# Designing a nanobody against a bacterial sulfurtransferase

The target is a rhodanese-related sulfurtransferase from Abyssicoccus albus, possibly a single domain of the full protein.

Target sequence: MEIKEIQMSELESKISLGESLNIIDVREDFEVQFGMIDGAEHIPMNDVPNRLDEFDQDQKYYIVCKSGGRSADVAMFLNRHDIDAVNVDGGMMEYKGGQ

Starting nanobody: QVQLVESGGGSVQAGGSLRLSCAASGNISSVNFYGWFRQAPGKEREGVAALLPVLGLTYYADSVKGRFTVSLDNAKNTVYLQMNSLKPEDTALYYCAATSPSDVPNPLSESAYDYWGQGTQVTVSA

In silico complex, binder last:
């Protein structure tokens, strides 16, 4: 199944332009202690299935992890449940704004 | 530690079906991915199918898509590989594998997997 992707640099451009985005960080608790994208919601990958009701089918979500792997899996899962999810390729390793 | 024991291999004519089983035991609650791999004589071991149970995601090599199905029976802690429309090219020693890390960019890469079974032979005659 195909998933939609954008680069982290493109996501940061959208943020800098003032777009209101639903950003979900799916990293583990210990990983997010060192920072998240401002306004992102933290939902670890393994919690996503039990928290599906928090996602609105009329909204678009940008899914972020460390490098883009876990977030691609989560985006695929969400798409199979009719949630519009986009994988942020490159993940937090490429994030420049909050460092 | 995770232990994996494969079964269900055997000989079948082309076009036939087999179902492989992989009984998992030990610290299996820490496992995020299960995989099936195969090694034909004179070839390198290659990924066939993988499963990420927490998200219900499955992954297949192009050569087996539509013919093979991977699944997990949580009650029995057993991973299955249903193999339909078998071809002589599917002849190989089939391995079950498991890994604990959740950050696995390529679930069909053998380098991602820490735990391995002994393998079960599948032979498909023309």
């Amino acid at each position: 199944m195909e998933i939609k992707e954008i680069q982290m640099s493109e996501l940061e451009s959208k943020i800098s332009l003032g777009e209101s985005l639903n950003i979900i960080d799916v990293r583990e608790d210990f990983e997010v202690q060192f920072g998240m994208i401002d306004g992102a919601e933290h939902i670890p990958m393994n919690d996503v299935p039990n928290r599906l009701d928090e996602f609105d089918q009329d909204q678009k979500y940008y899914i972020v992890c460390k490098s883009g792997g876990r977030s691609a899996d989560v985006a695929m899962f969400l798409n199979r449940h009719d949630i519009d999810a986009v994988n942020v390729d490159g993940g937090m390793m490429e994030y420049k704004g909050g460092q | 530690q995770v232990q994996l024991v494969e079964s269900g291999g055997g000989s079948v004519q082309a076009g036939g079906s087999l179902r492989l089983s992989c009984a998992a035991s030990g610290n299996i609650s820490s496992v995020n991915f299960y995989g099936w791999f195969r090694q034909a004589p004179g070839k390198e071991r290659e990924g066939v199918a993988a499963l990420l149970p927490v998200l219900g995601l499955t992954y297949y090599a192009d050569s087996v898509k539509g013919r093979f199905t991977v699944s997990l029976d949580n009650a029995k802690n057993t991973v299955y590989l249903q193999m339909n429309s078998l071809k002589p090219e599917d002849t190989a020693l089939y391995y079950c594998a498991a890994t604990s890390p959740s950050d696995v960019p390529n679930p069909l890469s053998e380098s991602a997997y820490d735990y391995w079974g002994q393998g079960t032979q599948v032979t498909v005659s023309a």

Numbering runs sequentially along each chain and follows no antibody scheme. The site on the target combines a helical surface (M45, N46, P49 and the stretch from G69 to R80) with loop residues E28 and C65 to G68. The nanobody initially meets it mainly through CDR2. Every structure here is a prediction, and every outcome is inferred from those structures, not measured.

Each round mutates the best design so far and is compared with it. Mutations are always in the binder.

## CDR2 and the target helices

Round 1 makes V54N, replacing a CDR2 valine that rests against target N46. Computed binding goes down, and no reliable pose emerges. Asparagine is similar in size but polar, so this spot probably prefers nonpolar packing.

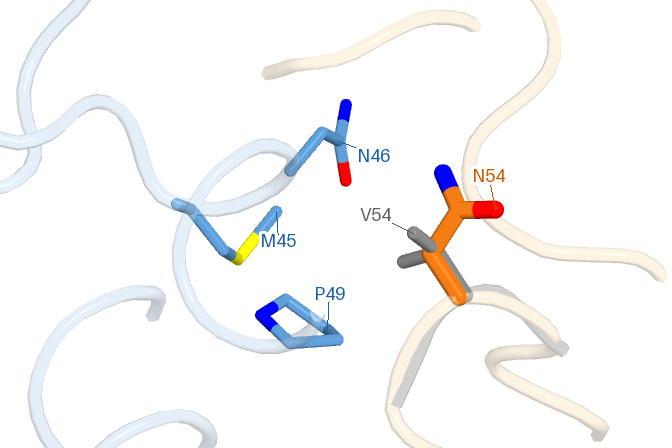
V54N near target M45, N46 and P49, with the old side chain gray, the new one orange and target residues blue. These views use one predicted model apiece and draw its polar contacts as dashes; the text follows the consensus of the predictions, so the two can differ.

In round 2, L55P replaces a leucine lying among target M45, P49, D73, V74 and F77. The variant is a far poorer predicted binder, with no dependable placement. Proline likely leaves this largely hydrophobic patch unfilled and may also distort CDR2.

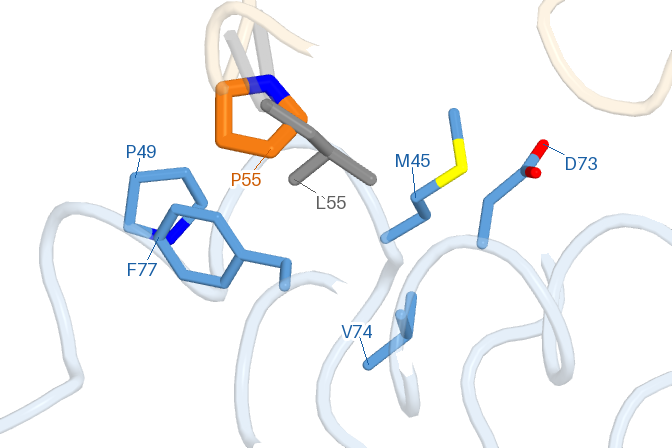
L55P, overlaid on the earlier pose, with target M45, P49, D73, V74 and F77.

Round 3 tries L52I, at a leucine that packs against target D73. The ranking is about the same, so leucine stays. Isoleucine keeps the contact, while binder D103 shifts its packing from target R70 to K66. An equally large nonpolar side chain appears to serve equally well.

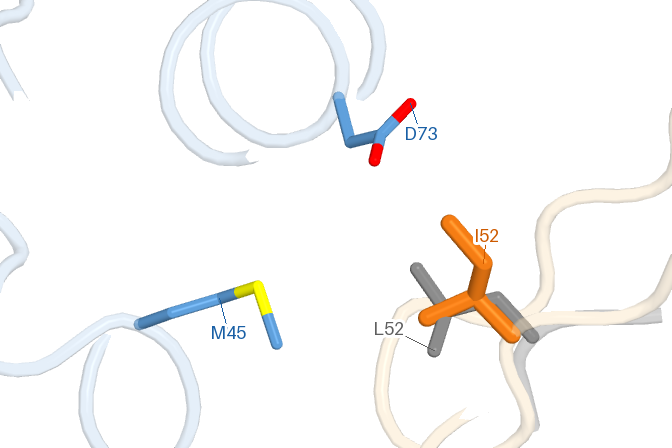
L52I beside target M45 and D73.

Round 4 changes the same leucine, still against target D73, with L52S. This design ranks far lower and cannot be placed with confidence. A small polar residue could in principle hydrogen-bond to aspartate, but nonpolar bulk seems to matter more here.

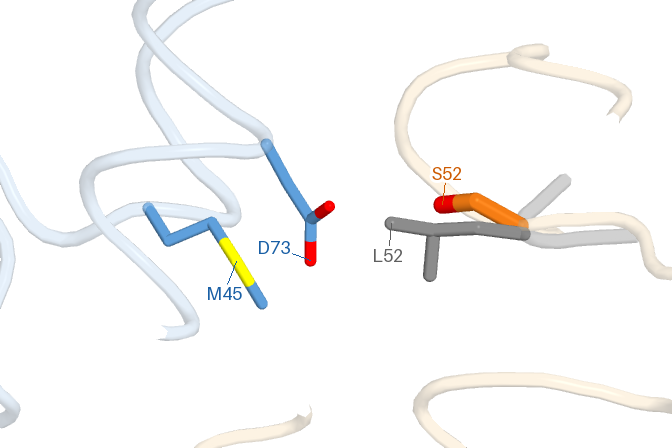
L52S beside target M45 and D73.

## CDR3 and the target's S67 loop

Round 5 combines S102K/P105F in CDR3. Binder S102 only grazes target E28, M45 and R70, and P105 has no consistent contact. Computed binding goes up sharply, and both mutations are carried forward. K102 just brushes target R70, while F105 lies on S67, G68 and G69. Binder D103 stops packing on target R70, but now packs on S67 and hydrogen-bonds to the backbone of S67 and G68. Glycines leave the backbone exposed, which plausibly suits a flat ring, but the two mutations' contributions cannot be separated.

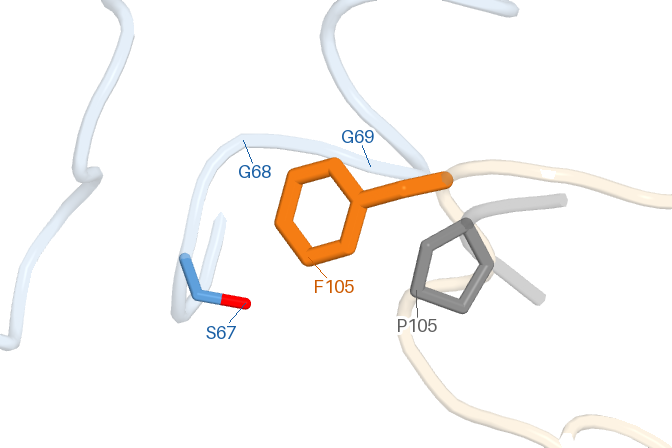
P105F with target S67, G68 and G69.

Round 6 tests L52V/F105P. Binder L52 at this stage touches target M45 and D73, and F105 covers S67 to G69. The pair is computed to be strongly unfavorable, and the pose becomes uncertain. Both mutations remove packing surface, so either could be responsible.

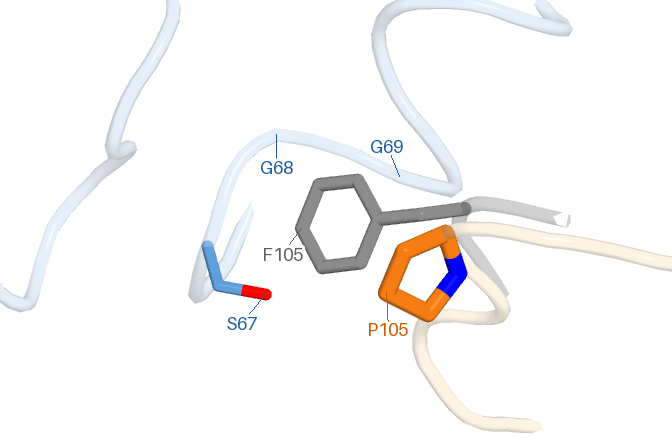
F105P with target S67, G68 and G69.

## Around target D73 and the neighboring loop

In round 7, L57V alters a CDR2 leucine that packs on target D73, M76 and R80. The result ranks far lower, with no trustworthy pose. Valine is shorter and branches near the backbone, so it probably cannot reach along this helix.

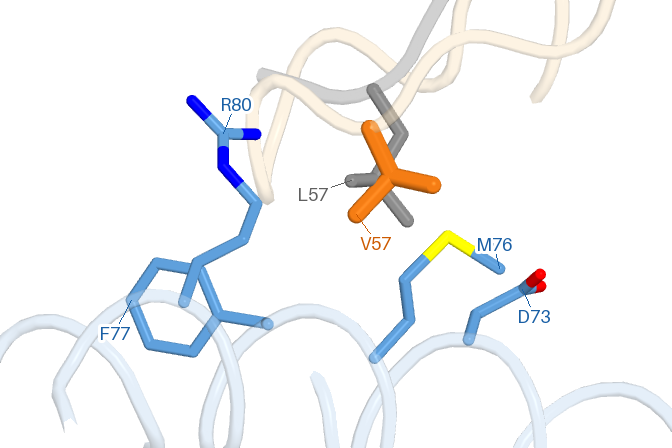
L57V facing target D73, M76, F77 and R80.

Round 8 pairs L52P/F105Q, changing the leucine against target M45 and D73 and the ring on S67 to G69. Computed binding drops steeply, and the complex is not confidently predicted. Proline may strain CDR2, and glutamine offers a flexible polar chain in place of a ring. Their effects are confounded.

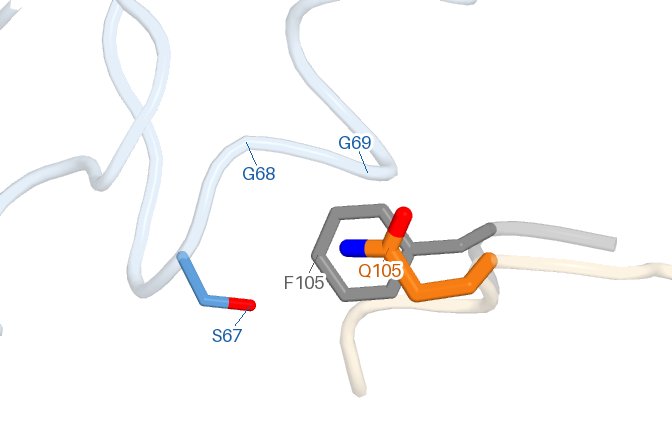
F105Q with target S67, G68 and G69.

Round 9 turns to CDR1 with F33R, where the phenylalanine makes only glancing contact with target D73. It gives a poorer predicted binder. Yet R33 forms a salt bridge with D73, and binder V54 gains packing on target P49. The contacts do not explain the decline, though the cost of stripping water from the charged groups may outweigh their attraction.

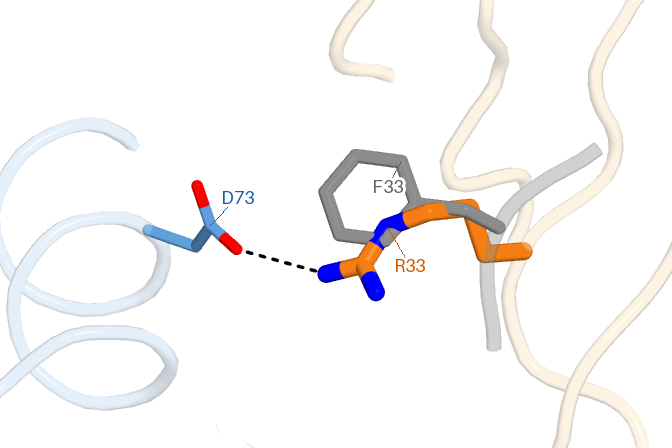
F33R beside target D73.

Round 10 introduces L57Y at the leucine lying on target D73, M76 and R80. The design ranks higher and becomes the best design so far. Y57 keeps those contacts, adds packing on target F77, and hydrogen-bonds to the backbone of D73 and F77. Elsewhere, binder V54 reaches target P49, binder P101 meets target E28, and binder D103 bonds to the backbone of target G69. Binder Y59 loses its hydrogen bond to D73. The larger ring likely covers the helix more fully.

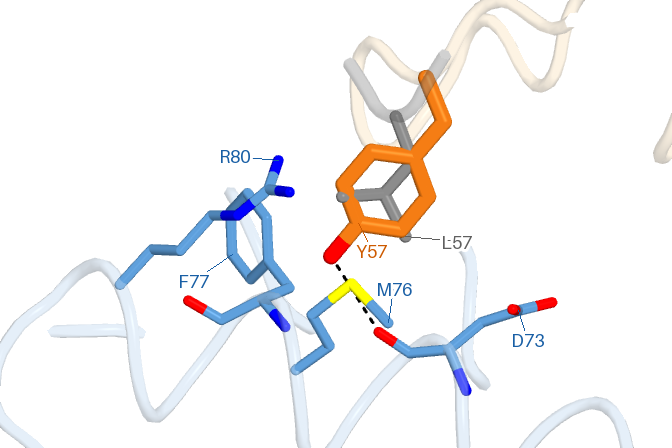
L57Y facing target D73, M76, F77 and R80.

With F33Y, round 11 adds a hydroxyl to the ring that skims target D73. The mutation is computed to be unfavorable, even though Y33 hydrogen-bonds to D73. As with arginine, a new polar contact apparently fails to repay the cost of placing a polar group here.

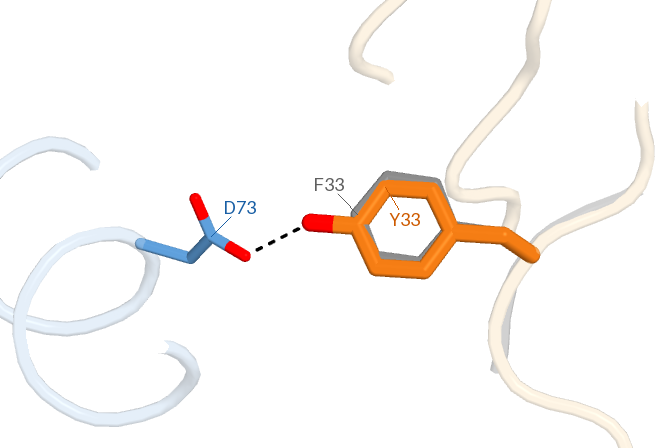
F33Y beside target D73.

Round 12 makes L52V alone, at the leucine packed on target D73. Computed binding falls a long way, and no convincing pose remains. Since isoleucine is tolerated while valine and serine are not, the position seems to need a full-sized aliphatic side chain. This mutation could by itself account for round 6.

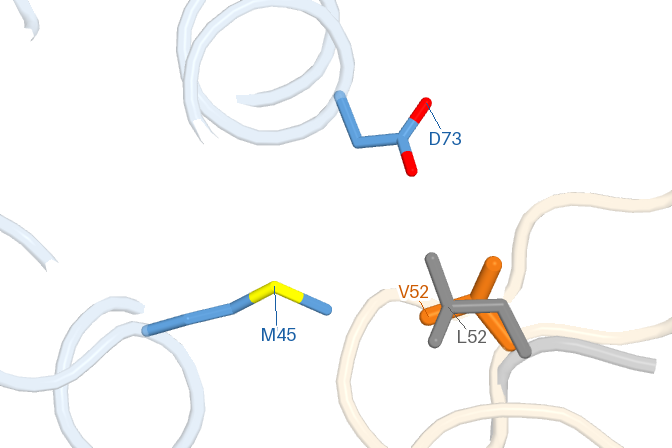
L52V beside target M45 and D73.

## The CDR1 edge and the target's loop backbone

Round 13 tries V31H, at a CDR1 valine with no regular target contact. The variant ranks much lower, and its placement is unreliable. No lost contact accounts for this. Histidine may crowd the interface or change the shape of CDR1.

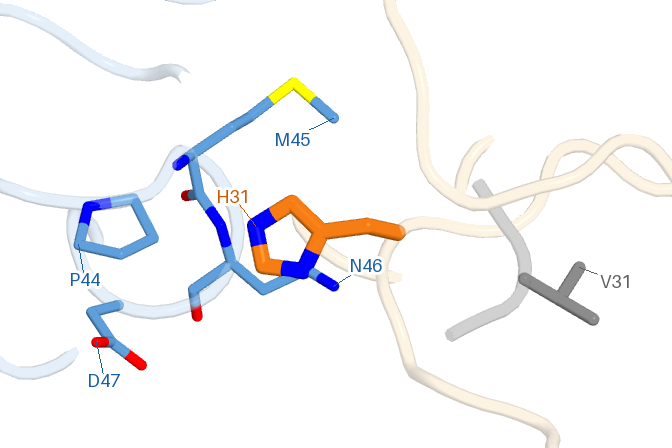
V31H, overlaid on the earlier pose, near target P44, M45, N46 and D47.

Round 14 makes D103Q. By now this CDR3 aspartate hydrogen-bonds to the target backbone from S67 through R70 and to the S67 side chain, packs on S67 and G69, and forms a salt bridge with R70. Glutamine yields a much poorer predicted binder, without a credible pose. A run of backbone NH groups beside an arginine is a natural site for an anion, and glutamine, neutral and longer, probably fits neither its charge nor its shape.

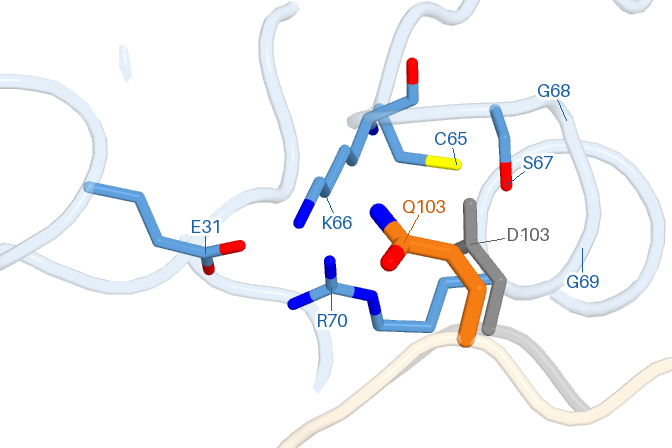
D103Q, overlaid on the earlier pose, with target C65 through R70.

## Nonpolar packing across the site

In round 15, Y57F removes the hydroxyl from the tyrosine that packs on target D73, M76, F77 and R80 and bonds to the helix backbone. Computed binding goes up, and F57 is kept. The packing remains while the hydrogen bonds disappear. This suggests that the ring supplies the benefit, and that the hydroxyl adds little against a backbone already bonded within its helix.

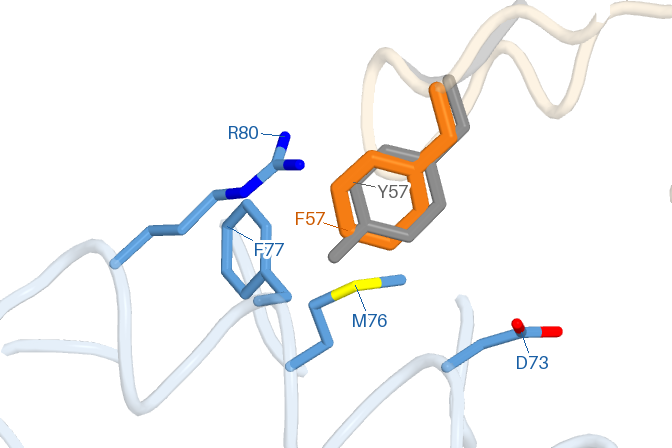
Y57F facing target D73, M76, F77 and R80.

Round 16 combines P101D/F105P, replacing the proline against target E28 and the ring over S67 to G69. The pair ranks far lower, leaving the binding mode unresolved. Aspartate could repel E28, and proline gives up the aromatic surface, but neither is tested alone.

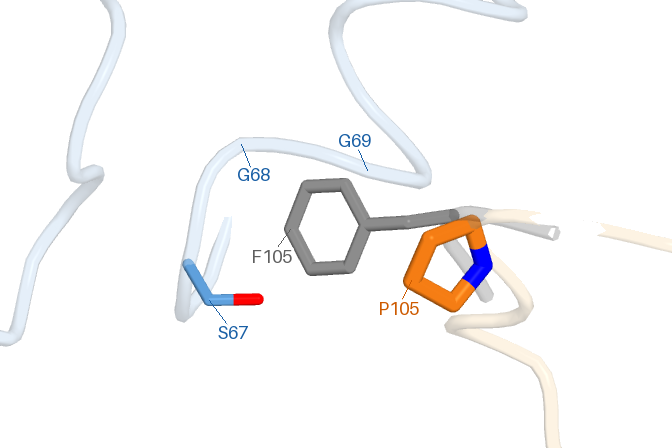
F105P with target S67, G68 and G69.

Round 17 tests N32K/F57I. Binder N32 rests on target M45, and F57 spans D73, M76, F77 and R80. These mutations are computed to be highly unfavorable, and no firm pose is found. Isoleucine branches near the backbone like the valine of round 7, while lysine brings a charge next to methionine. Either may contribute.

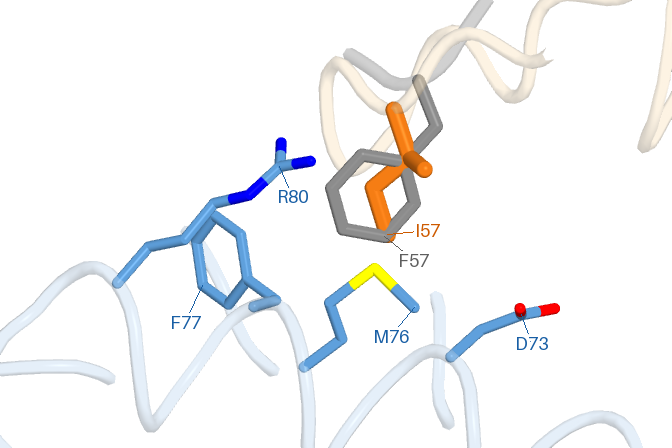
F57I facing target D73, M76, F77 and R80.

Round 18 makes V54I/F105I, where the valine touches target N46 and P49 and the phenylalanine lies on S67 to G69. The design ranks lower. I54 keeps both partners, whereas I105 only brushes G69. Lost loop coverage is the likelier cause, though an effect of I54 cannot be excluded.

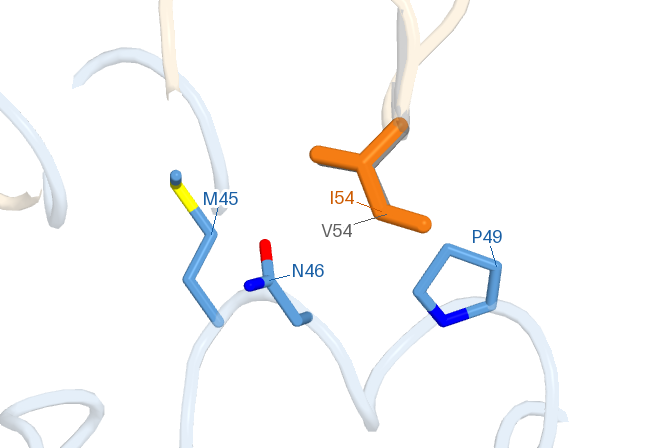
V54I near target M45, N46 and P49.

## The interface as a whole

The best design overall comes from round 15 and differs from the start by L57F/S102K/P105F. It ranks far higher than the starting nanobody, and its interface is predicted with confidence.

Final nanobody: QVQLVESGGGSVQAGGSLRLSCAASGNISSVNFYGWFRQAPGKEREGVAALLPVLGFTYYADSVKGRFTVSLDNAKNTVYLQMNSLKPEDTALYYCAATSPKDVFNPLSESAYDYWGQGTQVTVSA

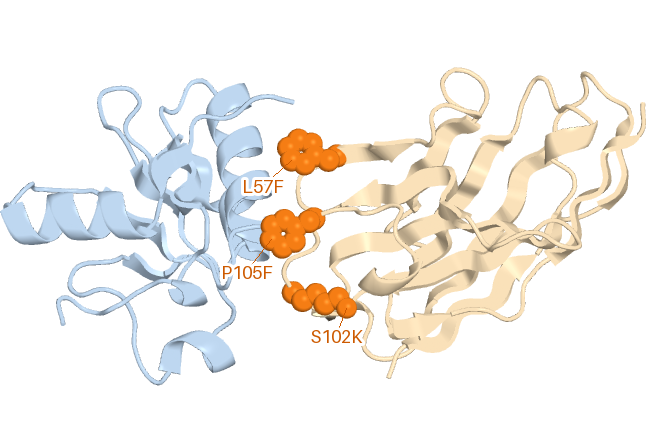
The final complex, with the target pale blue, the binder pale orange and side chains that differ from the start as orange spheres.

On the target's helices, the predictions favor nonpolar packing from CDR2. That means leucine or isoleucine at binder position 52 against target D73, valine at 54 against N46 and P49, and leucine at 55 in the patch around M45, V74 and F77. At 57 they favor an aromatic ring along target D73, M76, F77 and R80, with phenylalanine ahead of tyrosine and tyrosine ahead of leucine.

At the target's S67 to R70 segment, they favor aspartate at binder position 103, engaging the backbone and the arginine. Phenylalanine at 105 also appears to suit this segment, although it is never varied alone and arrives together with K102. Binder N32 and P101 add contacts with target M45 and E28, respectively, whose separate value is untested.

The predictions disfavor smaller side chains at binder positions 52 and 57, asparagine at 54, proline at 55, histidine at 31 and glutamine at 103. They also disfavor replacing binder F33 with arginine or tyrosine to reach target D73: an added salt bridge or hydrogen bond does not by itself make a better predicted binder.